User: The target is a contact-dependent growth inhibition system immunity protein from an unclassified Jatrophihabitans, possibly just one domain of it. The binder is a 74-residue minibinder.

Target sequence: MKDFKALENLLAGYLHEDWRDEYESAWSAIRDFALSEPTHAPALGAEVHDLLERFSDEDDAVVAQFLTSDLGLGYAAEADGWGSYREWLLAVADQVDELLRGQPPEPPDRPRSGSAQV

Starting binder: SRARRALFKAFRRLMHPIIYDEVDEETAYRLLAEIVDRIRREFGVSYEEYRRLRRRFFERLGEYFRRRRRRRRR

Predicted complex (target, then binder):
């Protein structure tokens, strides 16, 4: 609970500064993480909720800075039209949980709250 | 490029044991050097591309350890 290892693996490893060189969308990177990291992906949802609880009284800019400065995020959620990094993180957690529950993959062409793919 | 894609994939594989404290910092840098050298040999990239890739990924690894040190001091 005190660390965010699965989240850091996703952010620094998949959604890093050069993520567009590998992936067509943030969703593509998140899907690759969920399918490629079976040991760590199940922990992501709990880590997101723990992070958001830790920062529950902070401005979204503080969350964004923690994700970039401490966990290595290179993706810019506001460039895809997300209203906040909190909303983006919750969408990521939901997507990973859905992928892990549903054996058949679903096409990821529907944004969650906010505009995820711009 | 194929070399760039291969290096991204290899770097993700390296980051797993690093994040989970299975590999120390000295070993991580040695392994990254071996990965970059292997990718250069296998894909025959230009010297300019090799230099750019090497610098980029060593910077990323350095940034990871700097972030980890900051967290552990807090």

What is the site like?

Expert: It is a largely acidic surface of helices and loops. The target's Glu17, Asp18, Asp21 and Glu22 follow Ala12, Gly13, Tyr14 and His16. The site also includes Lys5, Glu8, Asn9, Asp32, His40 and the stretch from Thr68 to Gly72. The binder meets it with helices 1 and 3.

Every structure and binding outcome here comes from computation rather than experiment. Each candidate is built on the incumbent, the best design so far, and compared with it.

User: What's the binding verdict on p.Tyr47Glu?

Expert: Favorable: stronger predicted binding, so this candidate becomes the incumbent. Binder position 47 lies in helix 3, where neither tyrosine nor glutamate keeps a lasting contact with the target. The contacts don't explain the gain.

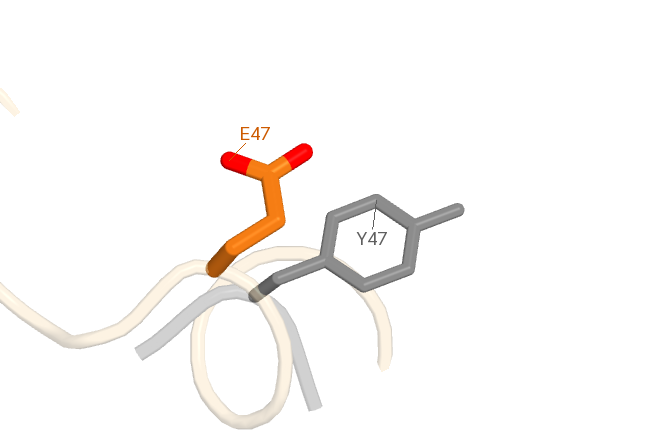
Close-up of p.Tyr47Glu, with the old side chain gray and the new one orange; target residues, otherwise blue, are too distant to be drawn. Here and below, any dashes link polar atoms that lie close in one sampled model; the discussion ignores those that don't recur across predictions.

User: Say whether p.Arg67His raises binding.

Expert: It doesn't; it lowers predicted binding sharply. Arg67, in binder helix 3, lies against the target's Ser69, Asp70 and Gly72, whereas histidine only grazes Ser69. A short, mostly neutral ring is probably a poor substitute for a long, positive side chain beside an aspartate.

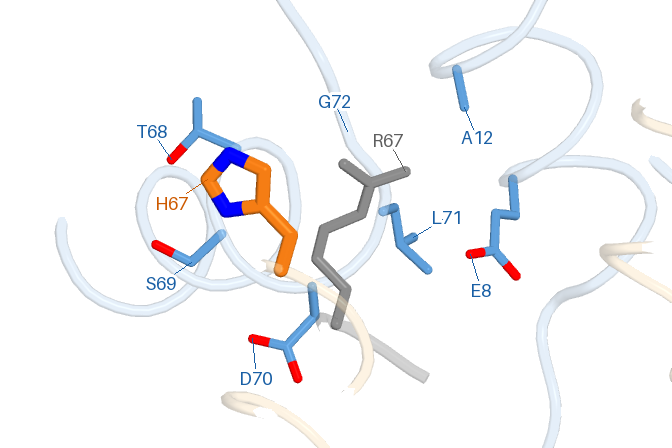
Close-up of p.Arg67His with target Ser69, Asp70 and Gly72.

User: Is the p.Arg67Leu candidate predicted to be the better binder?

Expert: No, predicted worse. Leucine still rests against the target's Ser69 but gives up Asp70 and Gly72, suggesting that a compact hydrocarbon cannot cover this polar stretch. The binder's Arg72 also comes near the target's Lys5, which may add repulsion.

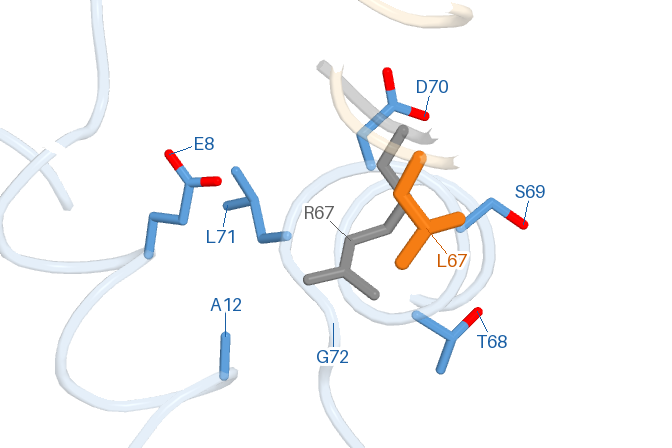
Close-up of p.Arg67Leu with target Glu8, Ala12 and Thr68 through Gly72.

User: After p.Phe8Met and p.Arg12Ser together, does binding go down?

Expert: Yes, predicted binding falls a long way. In binder helix 1, Phe8 touches the target's His16, Asp18, Asp21 and Glu22; methionine keeps His16 and Glu22 and adds Tyr23. Binder Arg12 lies against the target's Gly13 and Tyr14, forms salt bridges with Glu22 and Asp32, and hydrogen-bonds to Tyr23. Serine reaches only Tyr14, with a hydrogen bond. The lost charge pairs are a plausible cause, but the two mutations' effects can't be separated.

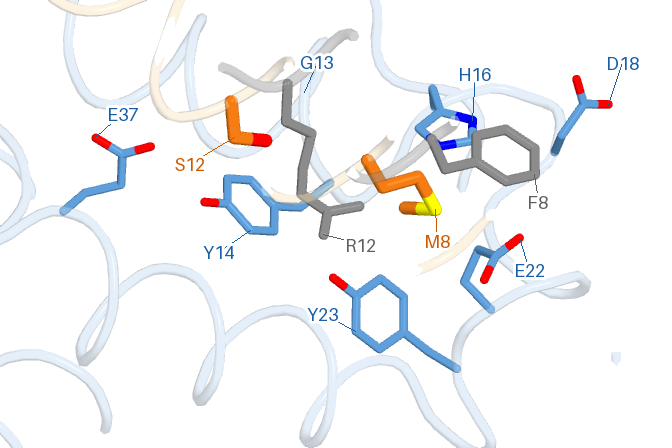
Close-up of p.Phe8Met and p.Arg12Ser with target Tyr14, His16, Glu22 and Tyr23.

User: What's the verdict on p.Arg60Leu?

Expert: Unfavorable: weaker predicted binding. From binder helix 3, Arg60 hydrogen-bonds to the backbone of the target's Ala12 and leans on its His16. Leucine's side chain cannot donate that bond and has no lasting target contact. New contacts elsewhere, including a salt bridge from binder Arg4 to target Asp18, apparently don't compensate.

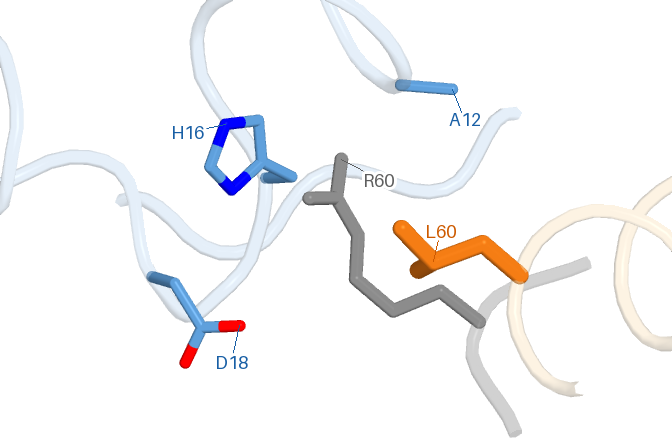
Close-up of p.Arg60Leu with target Ala12, His16 and Asp18.

User: Say whether p.Arg60Phe with p.Arg74Phe raises binding.

Expert: It doesn't; predicted binding is about flat, and the incumbent stays. Binder Phe60 loses the bond to target Ala12 but sits against His16 and Asp18. At the binder's tail, Phe74 gives up a salt bridge with target Asp70. An aromatic ring at 60 may preserve useful packing that leucine cannot, though the paired mutation leaves that uncertain.

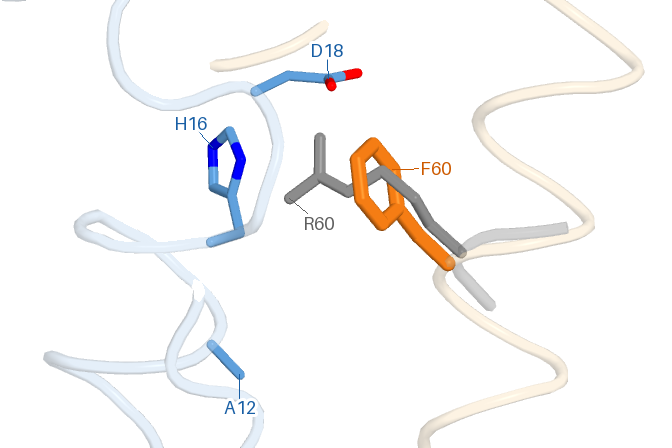
Close-up of p.Arg60Phe with target Ala12, His16 and Asp18.

User: Is the candidate with p.Arg12Tyr and p.Tyr20Met predicted to bind better?

Expert: No, predicted worse. Binder Tyr12 loses the salt bridges to target Glu22 and Asp32, instead touching His16 and hydrogen-bonding to Asp18. Binder Phe8 also loses its hold on target His16 and Glu22. Further along helix 1, Met20 keeps target Lys5 and His40 and adds Asn9, but lacks tyrosine's hydrogen bond to His40. Either mutation could contribute.

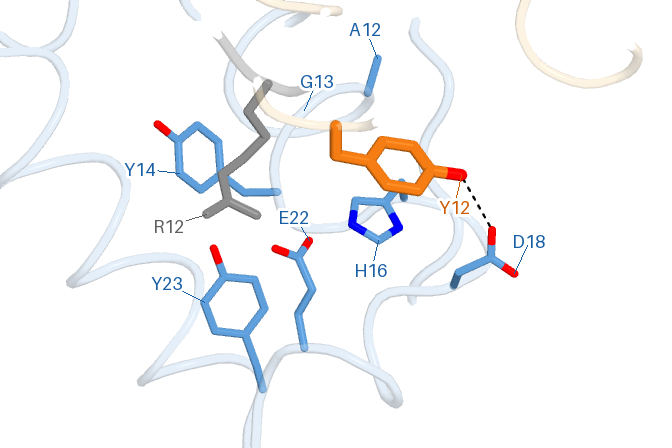
Close-up of p.Arg12Tyr with target His16, Asp18 and Glu22.

User: After p.Arg67Gln, does binding go down?

Expert: Yes, it is predicted to go down. Glutamine stays against the target's Ser69 and Asp70 and even hydrogen-bonds to the Ser69 backbone, but it loses Gly72. A neutral hydrogen-bond donor seems unable to replace arginine's combination of reach and charge.

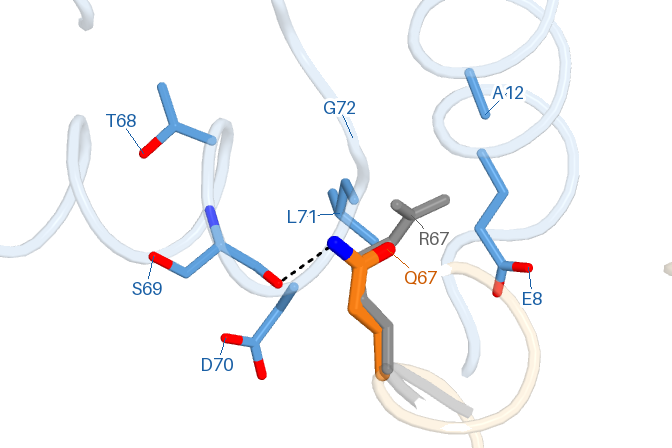
Close-up of p.Arg67Gln with target Ser69, Asp70 and Gly72.

User: What's the binding verdict on p.Arg4His?

Expert: Unfavorable: weaker computed binding. Arg4, near the start of binder helix 1, rests against the target's Asp21, which histidine scarcely reaches. The salt bridge from binder Arg56 to target Glu17 also disappears. This acidic patch probably suits a longer, positive side chain.

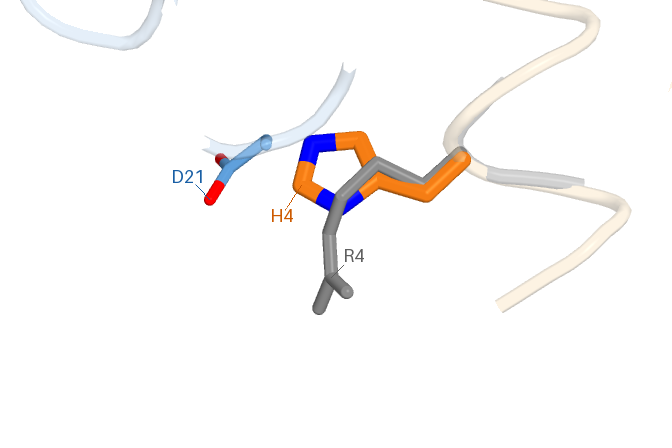
Close-up of p.Arg4His with target Asp21.

User: Say whether p.Tyr20Thr raises binding.

Expert: It doesn't; modelled binding stays about level, so the incumbent remains. Threonine loses tyrosine's contacts with the target's Lys5 and His40, and the binder's His16 also lets go of His40. Meanwhile, binder Arg12 gains a hydrogen bond to the backbone of target Gly13. Either that offsets the losses or those contacts contribute little.

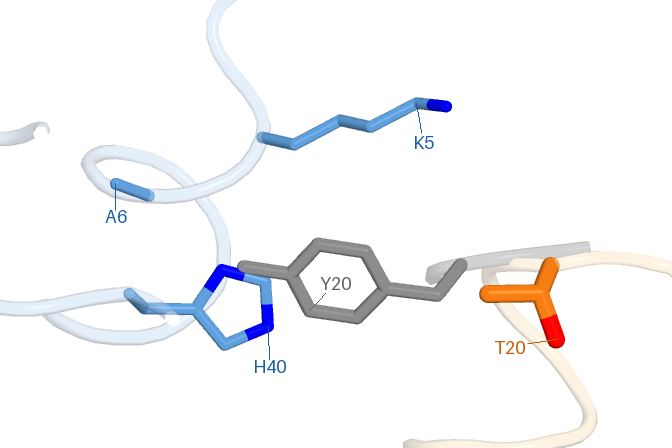
Close-up of p.Tyr20Thr with target Lys5, Ala6 and His40.

User: Is the candidate with p.Phe8Ile and p.Tyr20Ala predicted to be the better binder?

Expert: No, predicted far worse. The binder can't be placed reliably on the target, so there are no new contacts to describe. It loses two aromatic rings, one against target His16, Asp18, Asp21 and Glu22, the other against Lys5 and His40. Removing both may leave helix 1 poorly anchored, but neither mutation can be singled out.

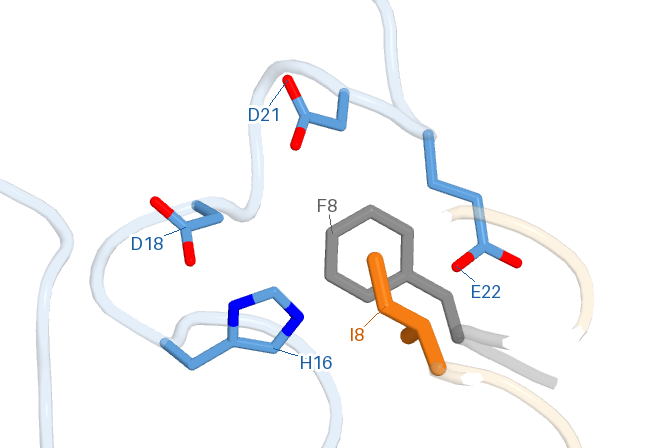
Close-up of p.Phe8Ile with target His16, Asp18, Asp21 and Glu22.

User: After p.Tyr64Val, does binding go down?

Expert: No, predicted binding rises greatly instead, and this candidate becomes the incumbent. Tyr64, in binder helix 3, lies against the target's Glu8, while valine hardly meets it. The binder's Arg68 now forms a salt bridge with that glutamate, its Met15 touches target Ala12, and its Arg12 bonds to the backbone of target Gly13. Removing the bulky ring may give Glu8 room for a charged partner and let the helices settle better.

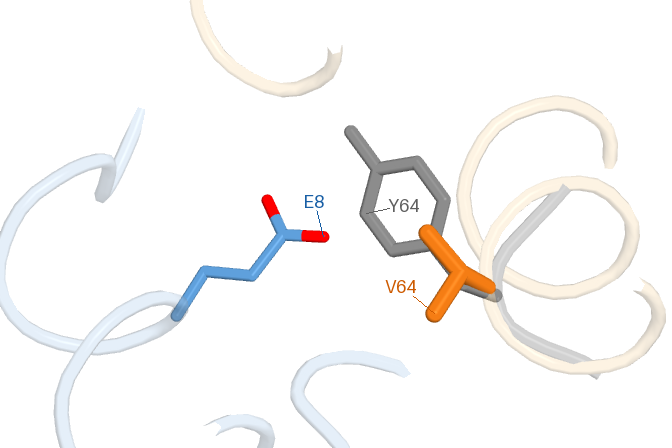
Close-up of p.Tyr64Val with target Glu8.

User: What's the verdict on p.Arg12Phe?

Expert: Unfavorable: much weaker predicted binding. Phenylalanine still covers the target's Gly13 and Tyr14, but loses the salt bridge to Glu22 and the hydrogen bond to the Gly13 backbone. Because this is a lone mutation and packing survives, arginine's charge and hydrogen bonding are probably what matter.

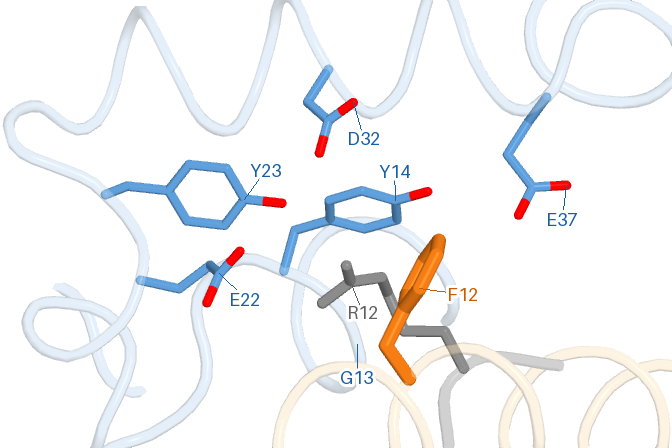
Close-up of p.Arg12Phe with target Gly13, Tyr14, Glu22 and Asp32.

User: Say whether p.Ile19Val raises binding.

Expert: It doesn't; it lowers predicted binding. Ile19, in binder helix 1, fits against the target's Lys5, Glu8 and Asn9. Valine, one carbon smaller, loses Asn9. Binder Met15 also parts from target Ala12, and binder Arg12 loses its bond to target Gly13, so that carbon may help seat the helix.

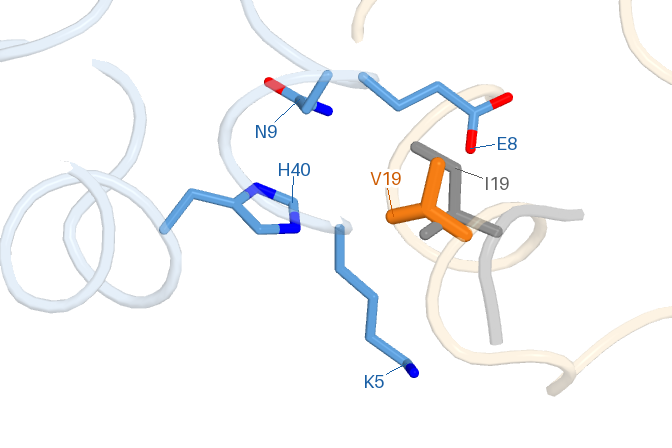
Close-up of p.Ile19Val with target Lys5, Glu8 and Asn9.

User: Is the p.Arg56Lys candidate predicted to be the better binder?

Expert: No, predicted comparable, and it isn't carried forward. Arg56, in binder helix 3, forms salt bridges with the target's Glu17 and Asp18, while lysine keeps only Asp18. A positive charge near this acidic loop may be enough.

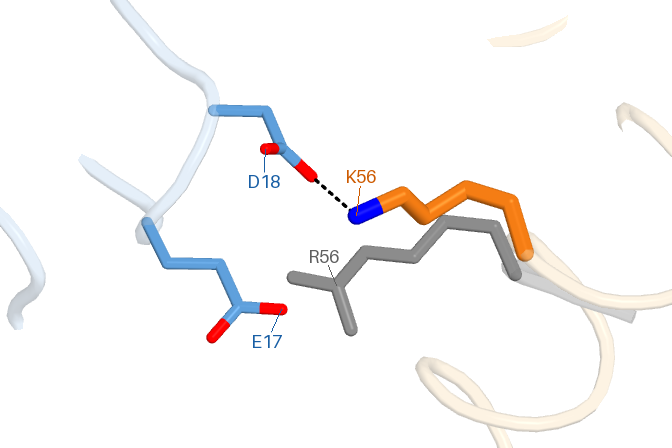
Close-up of p.Arg56Lys with target Glu17 and Asp18.

User: With Val64 now in the binder, does binding go down after p.Arg67Leu?

Expert: Yes, computed binding goes down. Leucine touches the target's Asp70 this time, but misses Ser69 and Gly72. In both backgrounds it covers only part of the stretch that arginine spans.

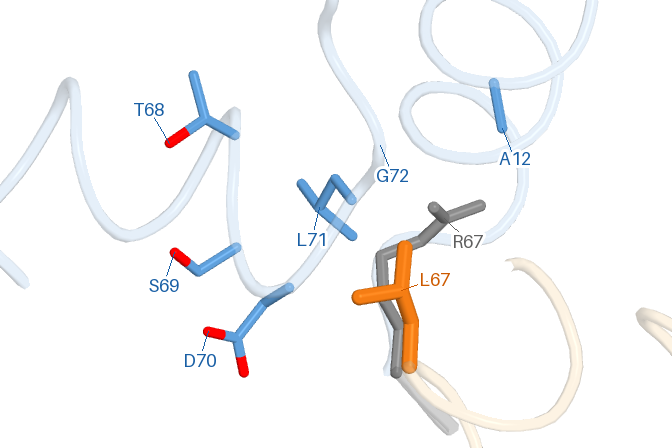
Close-up of p.Arg67Leu with target Ser69, Asp70 and Gly72.

User: What's the binding verdict on p.Arg67Lys?

Expert: Unfavorable: weaker predicted binding. Lysine touches the target's Ser69 and hydrogen-bonds to its Thr68 backbone, but leaves Asp70 and Gly72. The bond from binder Arg12 to target Gly13 also goes, as does binder Met15's contact with target Ala12. Charge alone seems insufficient here; arginine's broad, flat guanidinium group probably matters too.

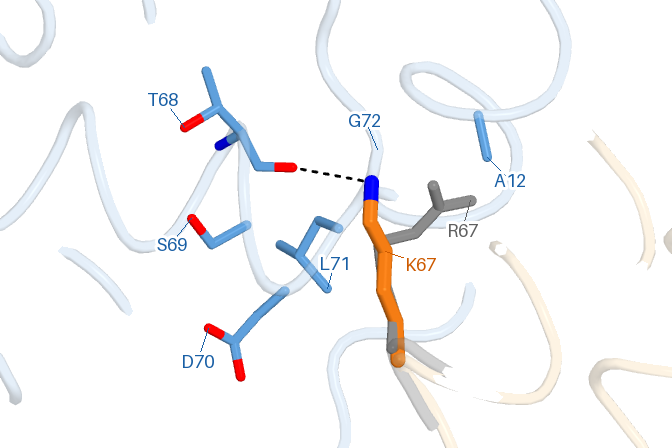
Close-up of p.Arg67Lys with target Thr68, Ser69, Asp70 and Gly72.

User: Say whether p.Arg4Lys with p.Tyr20Phe raises binding.

Expert: It does in the prediction, and this candidate becomes the incumbent. Binder Arg4 only brushes the target's Asp21 by this stage, whereas Lys4 lies against it and forms a salt bridge. Binder Phe20 loses the hydrogen bond to target His40 but still touches Lys5 and His40 and adds Thr39. The binder's His16 shifts from target His40 to Thr39, and its Arg12 bonds to target Tyr23. Charge pairing, ring packing or both could explain the gain.

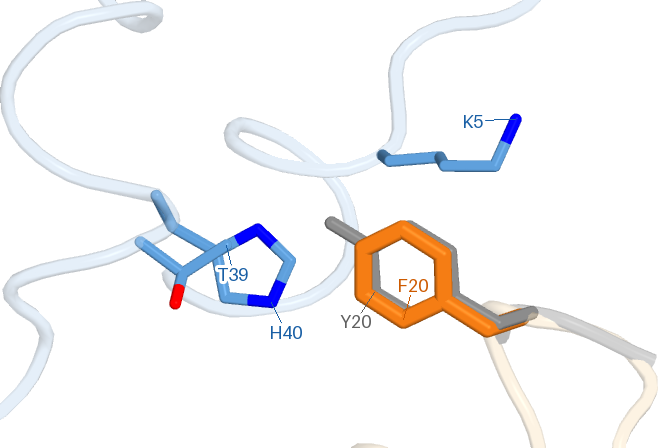
Close-up of p.Tyr20Phe with target Lys5, Thr39 and His40.

User: Which design is best overall?

Expert: The one carrying p.Arg4Lys, p.Tyr20Phe, p.Tyr47Glu and p.Tyr64Val. It is predicted to bind far better than the starting design, with a confidently modelled interface.

Final binder: SRAKRALFKAFRRLMHPIIFDEVDEETAYRLLAEIVDRIRREFGVSEEEYRRLRRRFFERLGEVFRRRRRRRRR

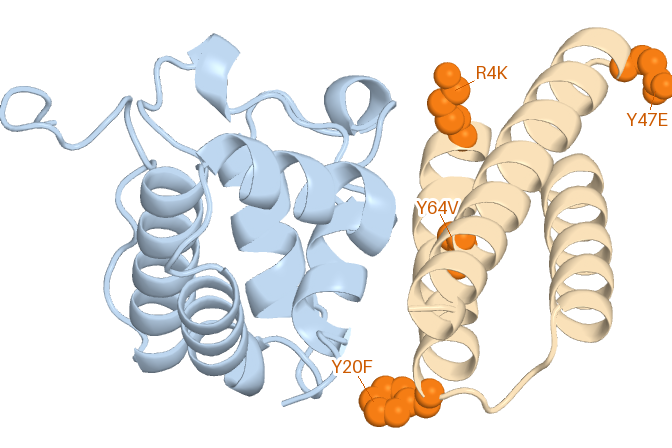
The whole final complex, with the target pale blue, the binder pale orange and side chains that differ from the start as orange spheres.

User: What does this target want from a binder?

Expert: The predictions favor well-placed positive side chains, most clearly binder Arg12 against target Gly13, Tyr14, Glu22 and Asp32, and binder Arg67 across target Ser69, Asp70 and Gly72. Every candidate replacing either fares worse. Binder Arg60 is preferred to leucine beside target Ala12 and His16. Lysine appears acceptable at binder positions 4 and 56, facing target Asp21 and Asp18 respectively.

For packing, the predictions favor isoleucine over valine at binder position 19. The best design has phenylalanine at 8 and 20, though position 8 is never changed alone and 20 tolerates threonine. At 64, valine is much preferred to tyrosine, perhaps because it lets binder Arg68 join Arg71 in pairing with target Glu8. Binder Glu47 is favored for reasons the contacts don't show.

They argue against uncharged replacements at binder position 12, histidine at 4, a bulky ring at 64, and treating lysine as equivalent to arginine at 67.